The target is the ESAT-6-like protein from Mycobacteriaceae.

Target sequence: MAASNPLSTDFDLMRSVAGTTDARNEEIRAMLQAFVGRMNGVPRSAWGGLAAARFKDVMDRWNVESLRLYHALNTIADTIRHNAATLQEAGQNHAHHIAAAGANL

Starting binder, a nanobody numbered sequentially along its chain: QVQLVESGGGLVQVGGSLRLSCVVSGSDFSLSLIGWYRQAPGKRREMVADILDEDMIRYAGSVKGRFTISRDNAKKTSYLQMNNVKPEDTGVYYCRLIQFGSYWGQGTQVTVSS

Modelled complex:
């Protein structure tokens, strides 16, 4: 079903969007890793005790929430790919039934 | 230092079962996304399953219904239960821990034979 009809082009677009979502999601993780690396380079003595504890709390919360976003975006991309495959199969089956009905006429 | 050690790989017959383990040290395991990936010879490494918590689990379509991922935060261990294995499940299985960065284990070989 790689033919250039409008329906197959729509499924290819869905898969492309899923792939772009995956790529952007990985870029976000890379930026977070780089940011954390820069922050870990700041000497602990520059933070003070309370500031260091507050910073750790904020970073732990950010890590957890960003992982939830990361996982959710991965799930969305998977869902898009699954839906494209399911709709493509349904369209093929529908065309098959129409062809069979026409042959009976 | 974050270290991941996979174990439990080996030879398994088609239709059989195998349980992989990944023990993690040097990190706060409970604040991590843990995943299992596999690589067959000549192919790209692909995601098999990942888990953040019991409500946030993902499976590759090719293993859904056959594989189960779980984690035990007290033991800092993730498990991949592989049931009804197929020849296409053959490959090196890696665990991956994601926090801010990403860490990989050394891998464990799974070979499915008929």
């Amino acid at each position: 079903m790689a033919a250039s009809n409008p329906l197959s082009t729509d499924f290819d677009l869905m898969r492309s969007v899923a792939g772009t979502t995956d790529a952007r999601n990985e870029e976000i993780r890379a930026m977070l890793q780089a940011f954390v690396g820069r922050m870990n380079g700041v000497p602990r003595s520059a933070w003070g005790g309370l500031a260091a504890a507050r910073f750790k709390d904020v970073m732990d919360r950010w890590n957890v929430e960003s992982l939830r976003l990361y996982h959710a975006l991965n799930t969305i991309a998977d869902t898009i790919r699954h839906n494209a495959a399911t709709l493509q199969e349904a369209g093929q089956n529908h065309a098959h039934h129409i062809a069979a009905a026409g042959a009976n006429l | 230092q974050v270290q991941l050690v996979e174990s439990g790989g080996g030879l398994v017959q088609v239709g059989g079962s195998l349980r992989l383990s990944c023990v993690v040290s040097g990190s706060d395991f409970s604040l991590s996304l843990i995943g299992w990936y596999r690589q067959a010879p000549g192919k790209r490494r692909e995601m098999v399953a990942d888990i953040l918590d019991e409500d946030m689990i993902r499976y590759a379509g090719s293993v859904k219904g056959r594989f189960t991922i779980s984690r035990d935060n007290a033991k800092k261990t993730s498990y991949l239960q592989m049931n009804n294995v197929k020849p296409e499940d053959t490959g090196v299985y890696y665990c991956r821990l994601i926090q801010f960065g990403s860490y990989w284990g050394q891998g464990t070989q799974v070979t499915v034979s008929s």

Every structure and every binding effect described here comes from computation; none has been measured in a laboratory.

What happens if L52, in the binder's CDR2, becomes V? The L52V variant is expected to reduce affinity, so the starting design remains the running best. L52 packs against the target's L67 and R68, whereas V52 packs against H71 instead. V is also nonpolar but shorter, so the likely cost is lost coverage of L67 and R68.

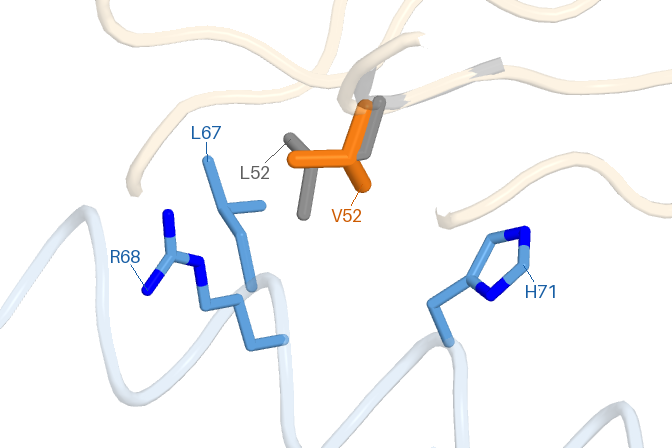
Close-up of L52V, with the old side chain in gray, the new one in orange and the target's L67, R68 and H71 in blue. In every panel, a dashed line is a polar contact in that particular model; only those that persist from model to model count as bonds in the text.

Suppose three loops change together: L33F in CDR1, D50E in CDR2 and G101Y in CDR3. How does the L33F/D50E/G101Y variant fare? It is predicted to be strongly harmful, and the running best stands. In that design, L33 packs on the target's Y70, D50 hydrogen-bonds to H71, and G101 lies only at the margin of Q33. The model finds no dependable placement for the variant, so its new contacts are unknown. All three side chains grow, and crowding is a possible cause, but nothing here separates one mutation from another.

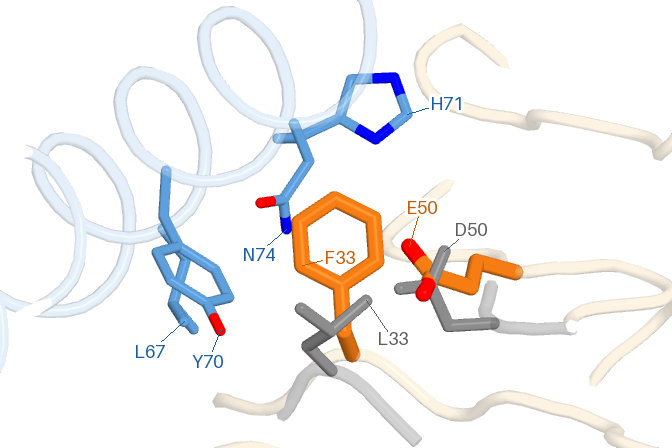
Close-up of L33F and D50E beside the target's L67, Y70, H71 and N74.

Would a different trio, L33I in CDR1, L52K in CDR2 and G101N in CDR3, suit the target? The L33I/L52K/G101N variant is expected to reduce affinity, and it is not carried forward. Some contacts actually increase: I33 packs on the target's L67, Y70 and H71, and N101 packs on and hydrogen-bonds to Q33. Yet K52 trades packing on R68 for a position near that residue's like charge, R96 now sits near the like-charged R29, and the backbone hydrogen bond from Q99 to R29 disappears. Repulsion between positive charges may contribute, though the three mutations cannot be scored separately.

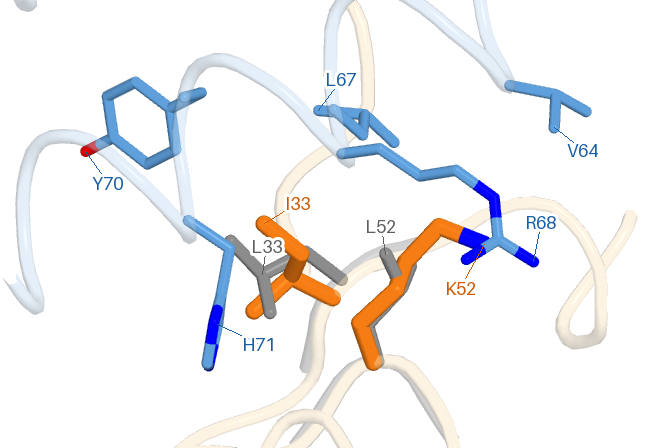
Close-up of L33I and L52K beside the target's V64, L67, R68, Y70 and H71.

What does a larger, nonpolar side chain do at S32, in CDR1? The S32M variant is predicted to be harmless, with no clear gain, so the running best is unchanged. Both S32 and M32 make only marginal contact with the target's L67. Nearby, the binder's L31 picks up packing on V64 and L33 on L67, but these additions do not translate into a predicted advantage. The position itself probably matters little because it is so lightly engaged.

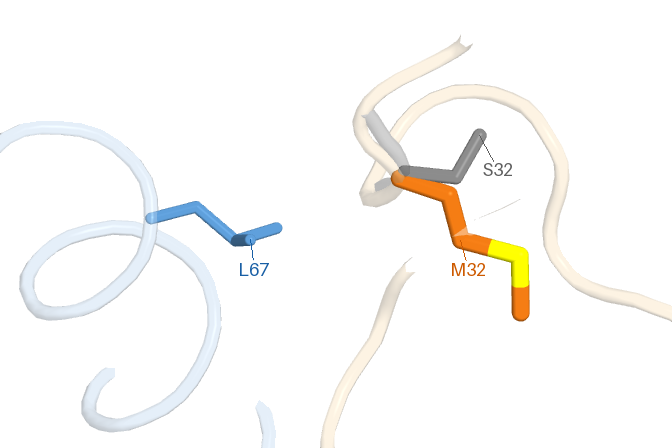
Close-up of S32M beside the target's L67.

Now consider L31R in CDR1 with D53T and M56S in CDR2. Is the L31R/D53T/M56S variant an improvement? No: affinity is expected to fall sharply, and the mutations are dropped. In the running best, L31 packs on the target's D60 and its backbone hydrogen-bonds to N63. M56 packs on R68 and H71, with a backbone hydrogen bond to H71, while D53 only grazes R68. No trustworthy pose emerges for the variant. Replacing M56 with the much smaller S probably sacrifices nonpolar surface, but the blame cannot be divided among the three.

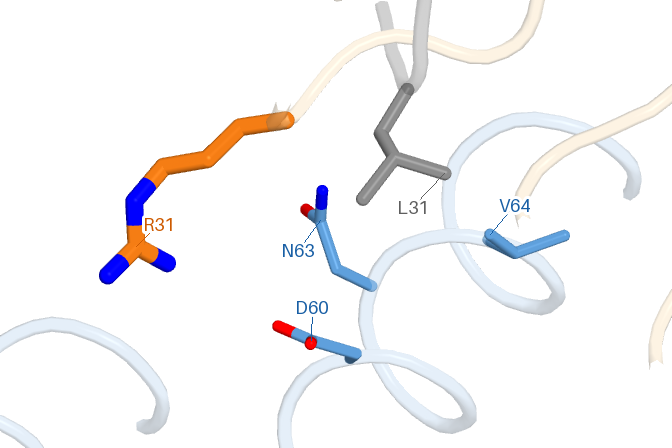
Close-up of L31R beside the target's D60, N63 and V64.

Can CDR1 accept two positive charges, S32K and L33R, while I57V trims CDR2? The S32K/L33R/I57V variant is predicted to be very harmful, leaving the running best in place. Before the change, L33 packs on the target's Y70, S32 has slight contact with L67, and I57 has slight contact with H71. The variant's own contacts cannot be read with confidence. One plausible problem is placing a charged R where a nonpolar L meets an aromatic ring, although the other two mutations may share responsibility.

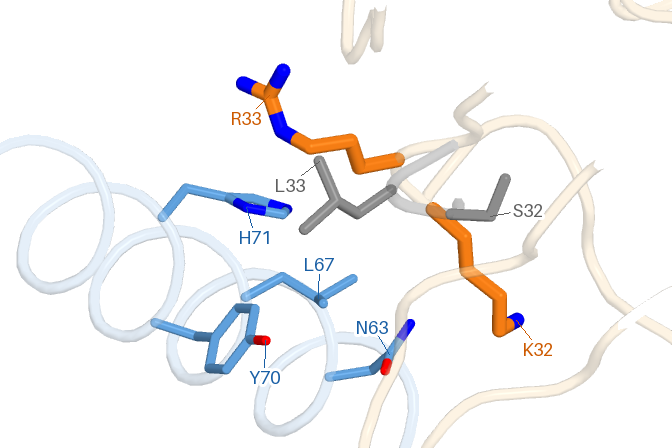
Close-up of S32K and L33R beside the target's N63, L67, Y70 and H71.

What if R58, in CDR2, becomes Q, which is polar but uncharged? For the R58Q variant, a large loss of affinity is expected, and R58 is retained. This R packs on the target's H71, N74, T75 and D78 and forms a salt bridge with D78. The model offers no reliable view of Q58, but an uncharged side chain cannot make that salt bridge. Its loss is a likely part of the penalty.

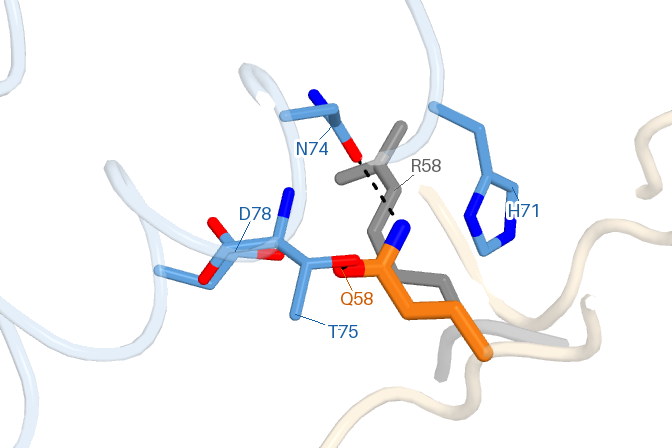
Close-up of R58Q beside the target's H71, N74, T75 and D78.

Does Q99, in CDR3, need its long side chain? The Q99S variant is predicted to be harmless, about level with the running best, which is kept. Both Q99 and S99 use their backbone to hydrogen-bond to the target's R29, and L31 gains packing on V64. Since the recorded bond does not depend on the side chain, it is reasonable that shortening that side chain changes little.

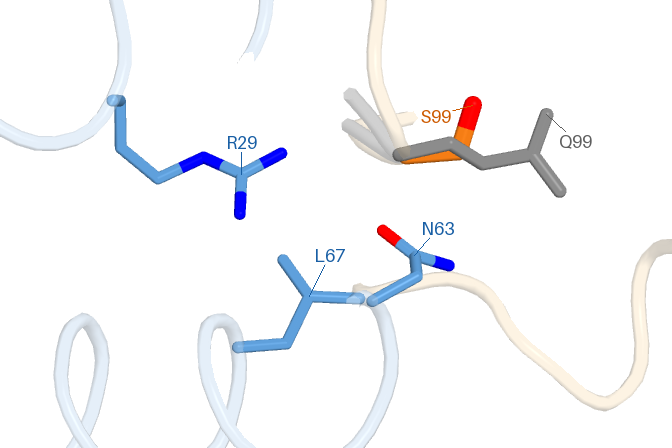
Close-up of Q99S beside the target's R29, N63 and L67.

How about R58H in CDR2 together with I98L and F100H in CDR3? The R58H/I98L/F100H variant is expected to reduce affinity severely, and none of its mutations is adopted. The running best has R58 packed along H71, N74, T75 and D78 with a salt bridge to D78, I98 packed on L67 and Y70, and F100 packed on V36, M59 and N63, all residues of the target. The variant yields no settled pose. H is a poorer match than F for a nonpolar patch and may weaken the CDR3 contact, but the trio does not reveal which mutation costs most.

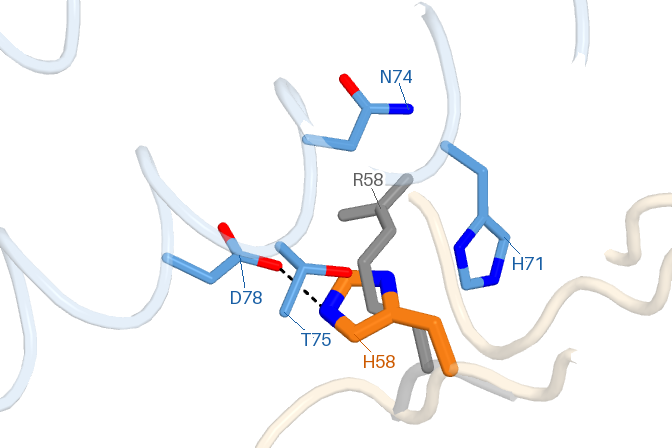
Close-up of R58H beside the target's H71, N74, T75 and D78.

Is the negative charge of D53, in CDR2, dispensable? The D53N variant is predicted to be highly harmful, so D53 stays. This is a striking result for a residue that has only glancing contact with the target's R68. N is close to D in size but lacks its charge, so a lost attraction to the positive R68 is one possible reason. The listed contacts do not account for so large an effect, and no confident arrangement of the variant is available to fill the gap.

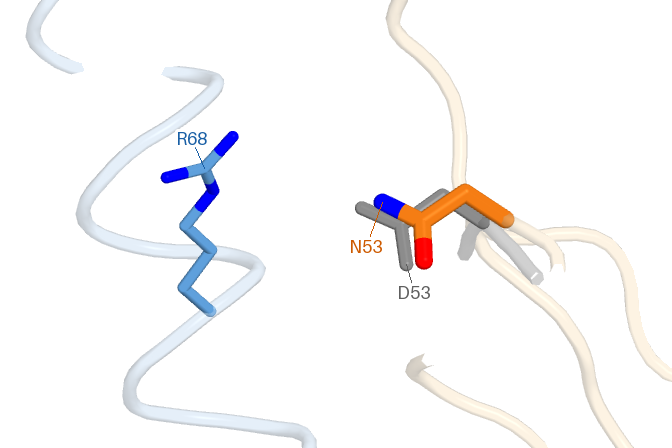
Close-up of D53N, laid onto the earlier design's pose, beside the target's R68.

What follows from combining L52R and I57L in CDR2 with G101M in CDR3? The L52R/I57L/G101M variant is predicted to be harmless overall, matching the running best without replacing it. R52 gives up the packing of L52 on the target's L67 and R68 and packs on V64 instead. L57, like I57, lies at the edge of H71, while M101 packs on Q33, which G101 merely brushes. Elsewhere, L33 and M56 gain packing on L67, and R96 gains a hydrogen bond to Y70. These gains may offset what L52 gave up; they do not show that L52R would be harmless alone.

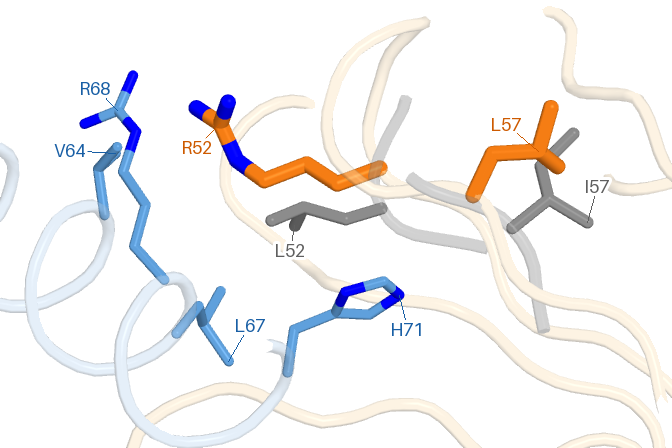
Close-up of L52R and I57L beside the target's V64, L67, R68 and H71.

Would a very small polar residue serve at position 58 in CDR2? The R58S variant is expected to lose a great deal of affinity, and R58 remains. The R being replaced packs on the target's H71, N74, T75 and D78 and pairs with D78 through a salt bridge. S has neither the charge for that pairing nor the length of R, a likely double loss. No pose is secure enough to show what S58 does instead.

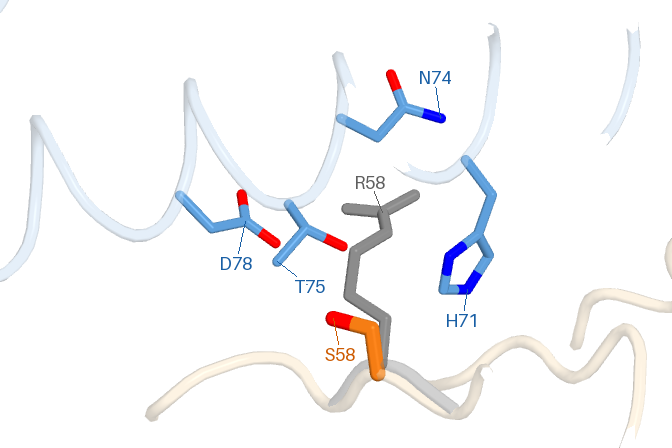
Close-up of R58S, laid onto the earlier design's pose, beside the target's H71, N74, T75 and D78.

Can L33F in CDR1, R58Q in CDR2 and F100M in CDR3 work as a set? The L33F/R58Q/F100M variant is predicted to be severely harmful, and the running best does not change. The set replaces L33, which packs on the target's Y70; R58, with its salt bridge to D78; and F100, which packs on V36, M59 and N63. The new contacts remain unresolved. R58Q alone already carries a large predicted penalty, probably through lost charge, so this trial says little about L33F or F100M separately.

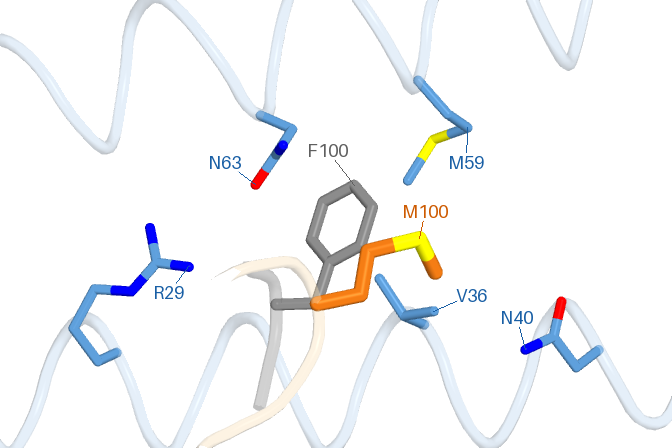
Close-up of F100M, laid onto the earlier design's pose, beside the target's R29, V36, N40, M59 and N63.

What if L31F in CDR1, R58Y in CDR2 and R96K in CDR3 arrive together? Affinity is expected to drop steeply for the L31F/R58Y/R96K variant, which is set aside. Here L31 packs on the target's D60 and hydrogen-bonds through its backbone to N63, R58 holds its salt bridge with D78, and R96 holds another with E26. How the replacements sit is uncertain. Y58 lacks the positive charge needed to pair with D78, a probable contributor, while the shares of L31F and R96K stay unknown.

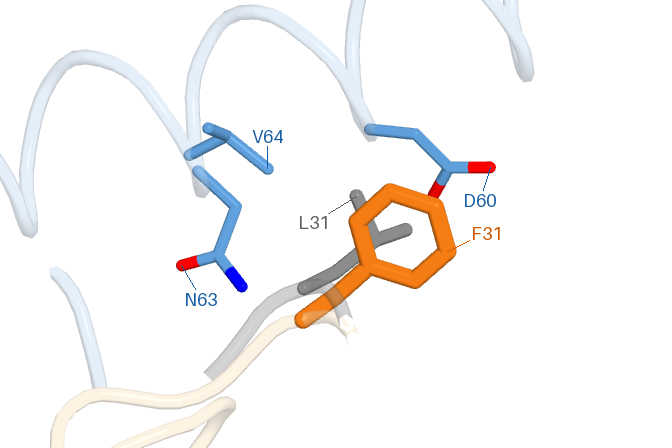
Close-up of L31F beside the target's D60, N63 and V64.

What does I98L, a swap between two nonpolar side chains of the same size in CDR3, do by itself? The I98L variant is predicted to be helpful, and it becomes the running best, so L98 is carried forward. Both I98 and L98 pack on the target's L67 and Y70. The listed contacts are therefore the same and do not explain the gain; the different branching of L may simply fit this nonpolar site better.

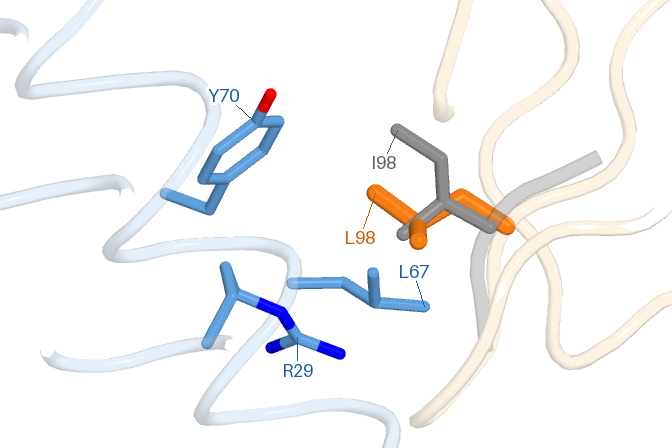
Close-up of I98L beside the target's R29, L67 and Y70.

With L98 in place, can K stand in for R58 in CDR2, keeping the positive charge? The R58K variant is expected to reduce affinity greatly, and R58 is kept. K58 does preserve the salt bridge with the target's D78, packs on H71 and D78, and hydrogen-bonds to N74. However, R58's packing on N74 and T75 is gone, as is the backbone hydrogen bond from M56 to H71. Charge alone seems insufficient, and the broader head group of R may matter, though the contacts do not fully explain so large a loss.

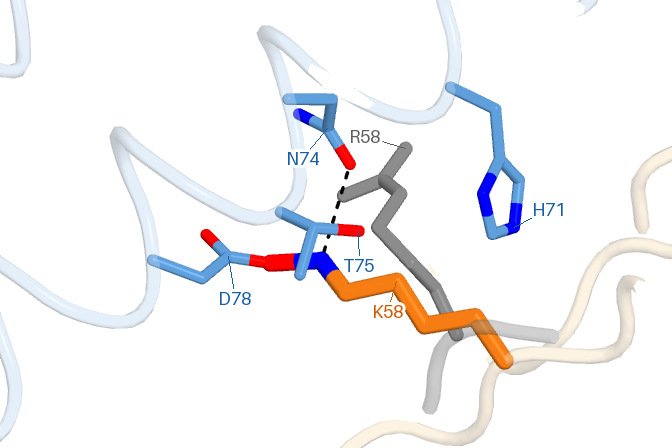
Close-up of R58K beside the target's H71, N74, T75 and D78.

Next, D50Y and E54D in CDR2 join Q99N in CDR3. Where does the D50Y/E54D/Q99N variant land? It is expected to enhance affinity and becomes the new running best, carrying all three mutations forward. D50 has a hydrogen bond to the target's H71; Y50 keeps one there, adds another to N74, and packs on Y70 and H71. N99 retains the backbone hydrogen bond to R29, and position 54 has no steady target contact before or after. L33 gains packing on L67, and R58 gains a hydrogen bond to N74, despite losing packing on T75 and lying near the like-charged R81. M56 also loses its backbone bond to H71. The aromatic, polar Y50 is a plausible source of the benefit, but the mutations were not tested apart.

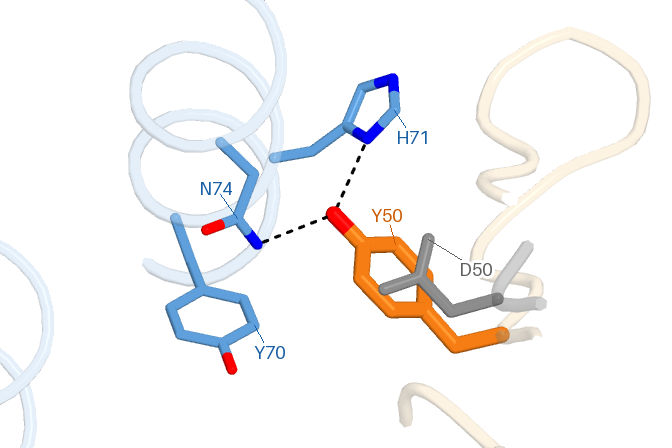
Close-up of D50Y beside the target's Y70, H71 and N74.

Does adding a negative charge at S102, in CDR3, change this design? The S102D variant is predicted to be harmless, roughly equal to the running best, which stays. S102 only skims the target's Q33, and D102 has no steady contact at all. With so little to lose, a neutral result is unsurprising.

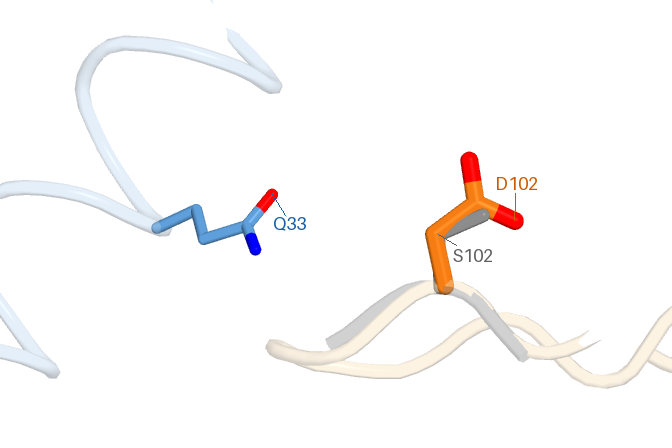
Close-up of S102D beside the target's Q33.

Finally, what becomes of S32N in CDR1, L52F in CDR2 and L98N in CDR3? The S32N/L52F/L98N variant is predicted to be profoundly harmful, and the running best is retained. N98 exchanges packing on the target's L67 and Y70 for a hydrogen bond to R29. F52 packs on V64 and L67 but no longer on R68, and N32 loses the slight touch on L67. Also missing are L31's packing on V64, R58's hydrogen bond to N74 and F100's packing on W62. Putting polar N in a nonpolar contact is a likely weakness, though the mutations are not isolated.

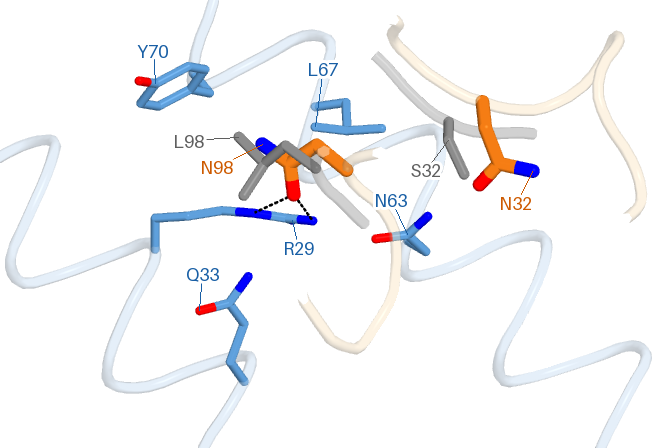
Close-up of S32N and L98N beside the target's R29, Q33, N63, L67 and Y70.

The overall best is the design carrying I98L/D50Y/E54D/Q99N, predicted to bind far better than the start, with moderate confidence in its modelled interface.

Final binder sequence: QVQLVESGGGLVQVGGSLRLSCVVSGSDFSLSLIGWYRQAPGKRREMVAYILDDDMIRYAGSVKGRFTISRDNAKKTSYLQMNNVKPEDTGVYYCRLLNFGSYWGQGTQVTVSS

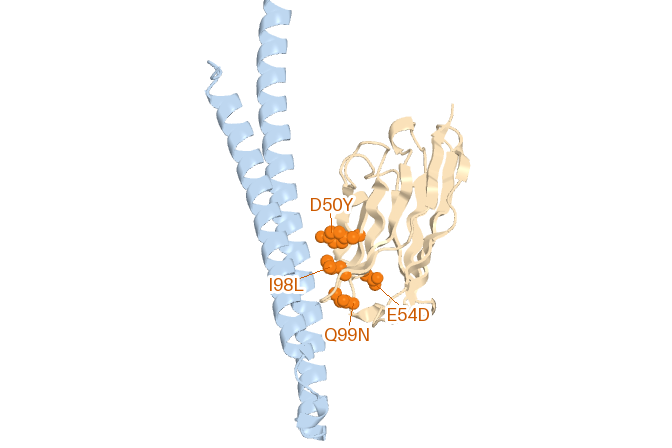
The whole final complex, with the target in pale blue, the binder in pale orange and the side chains that differ from the start as orange spheres.

What, then, does this target want from a binder? The predictions favor nonpolar side chains around the target's L67 and Y70: L98 has the clearest support, and L at 33 and 52 is the safer choice, although L52R is tolerated in one combination. They favor R at 58, beside N74 and D78, since Q, S and even K each carry a large predicted penalty alone. They also favor keeping D53, for reasons the contacts leave open. Y50 looks promising against Y70, H71 and N74, but its benefit is known only alongside E54D and Q99N. L31 and F100 cover other parts of the surface, and every combination altering either one fares badly, without proving either essential. Positions 32, 99 and 102 appear more forgiving, as S32M, Q99S and S102D show. The main things to avoid are removing the charge at 58 or 53, shortening L52 to V, and, more tentatively, placing polar or charged groups where L33 and L98 meet the target's nonpolar and aromatic surface.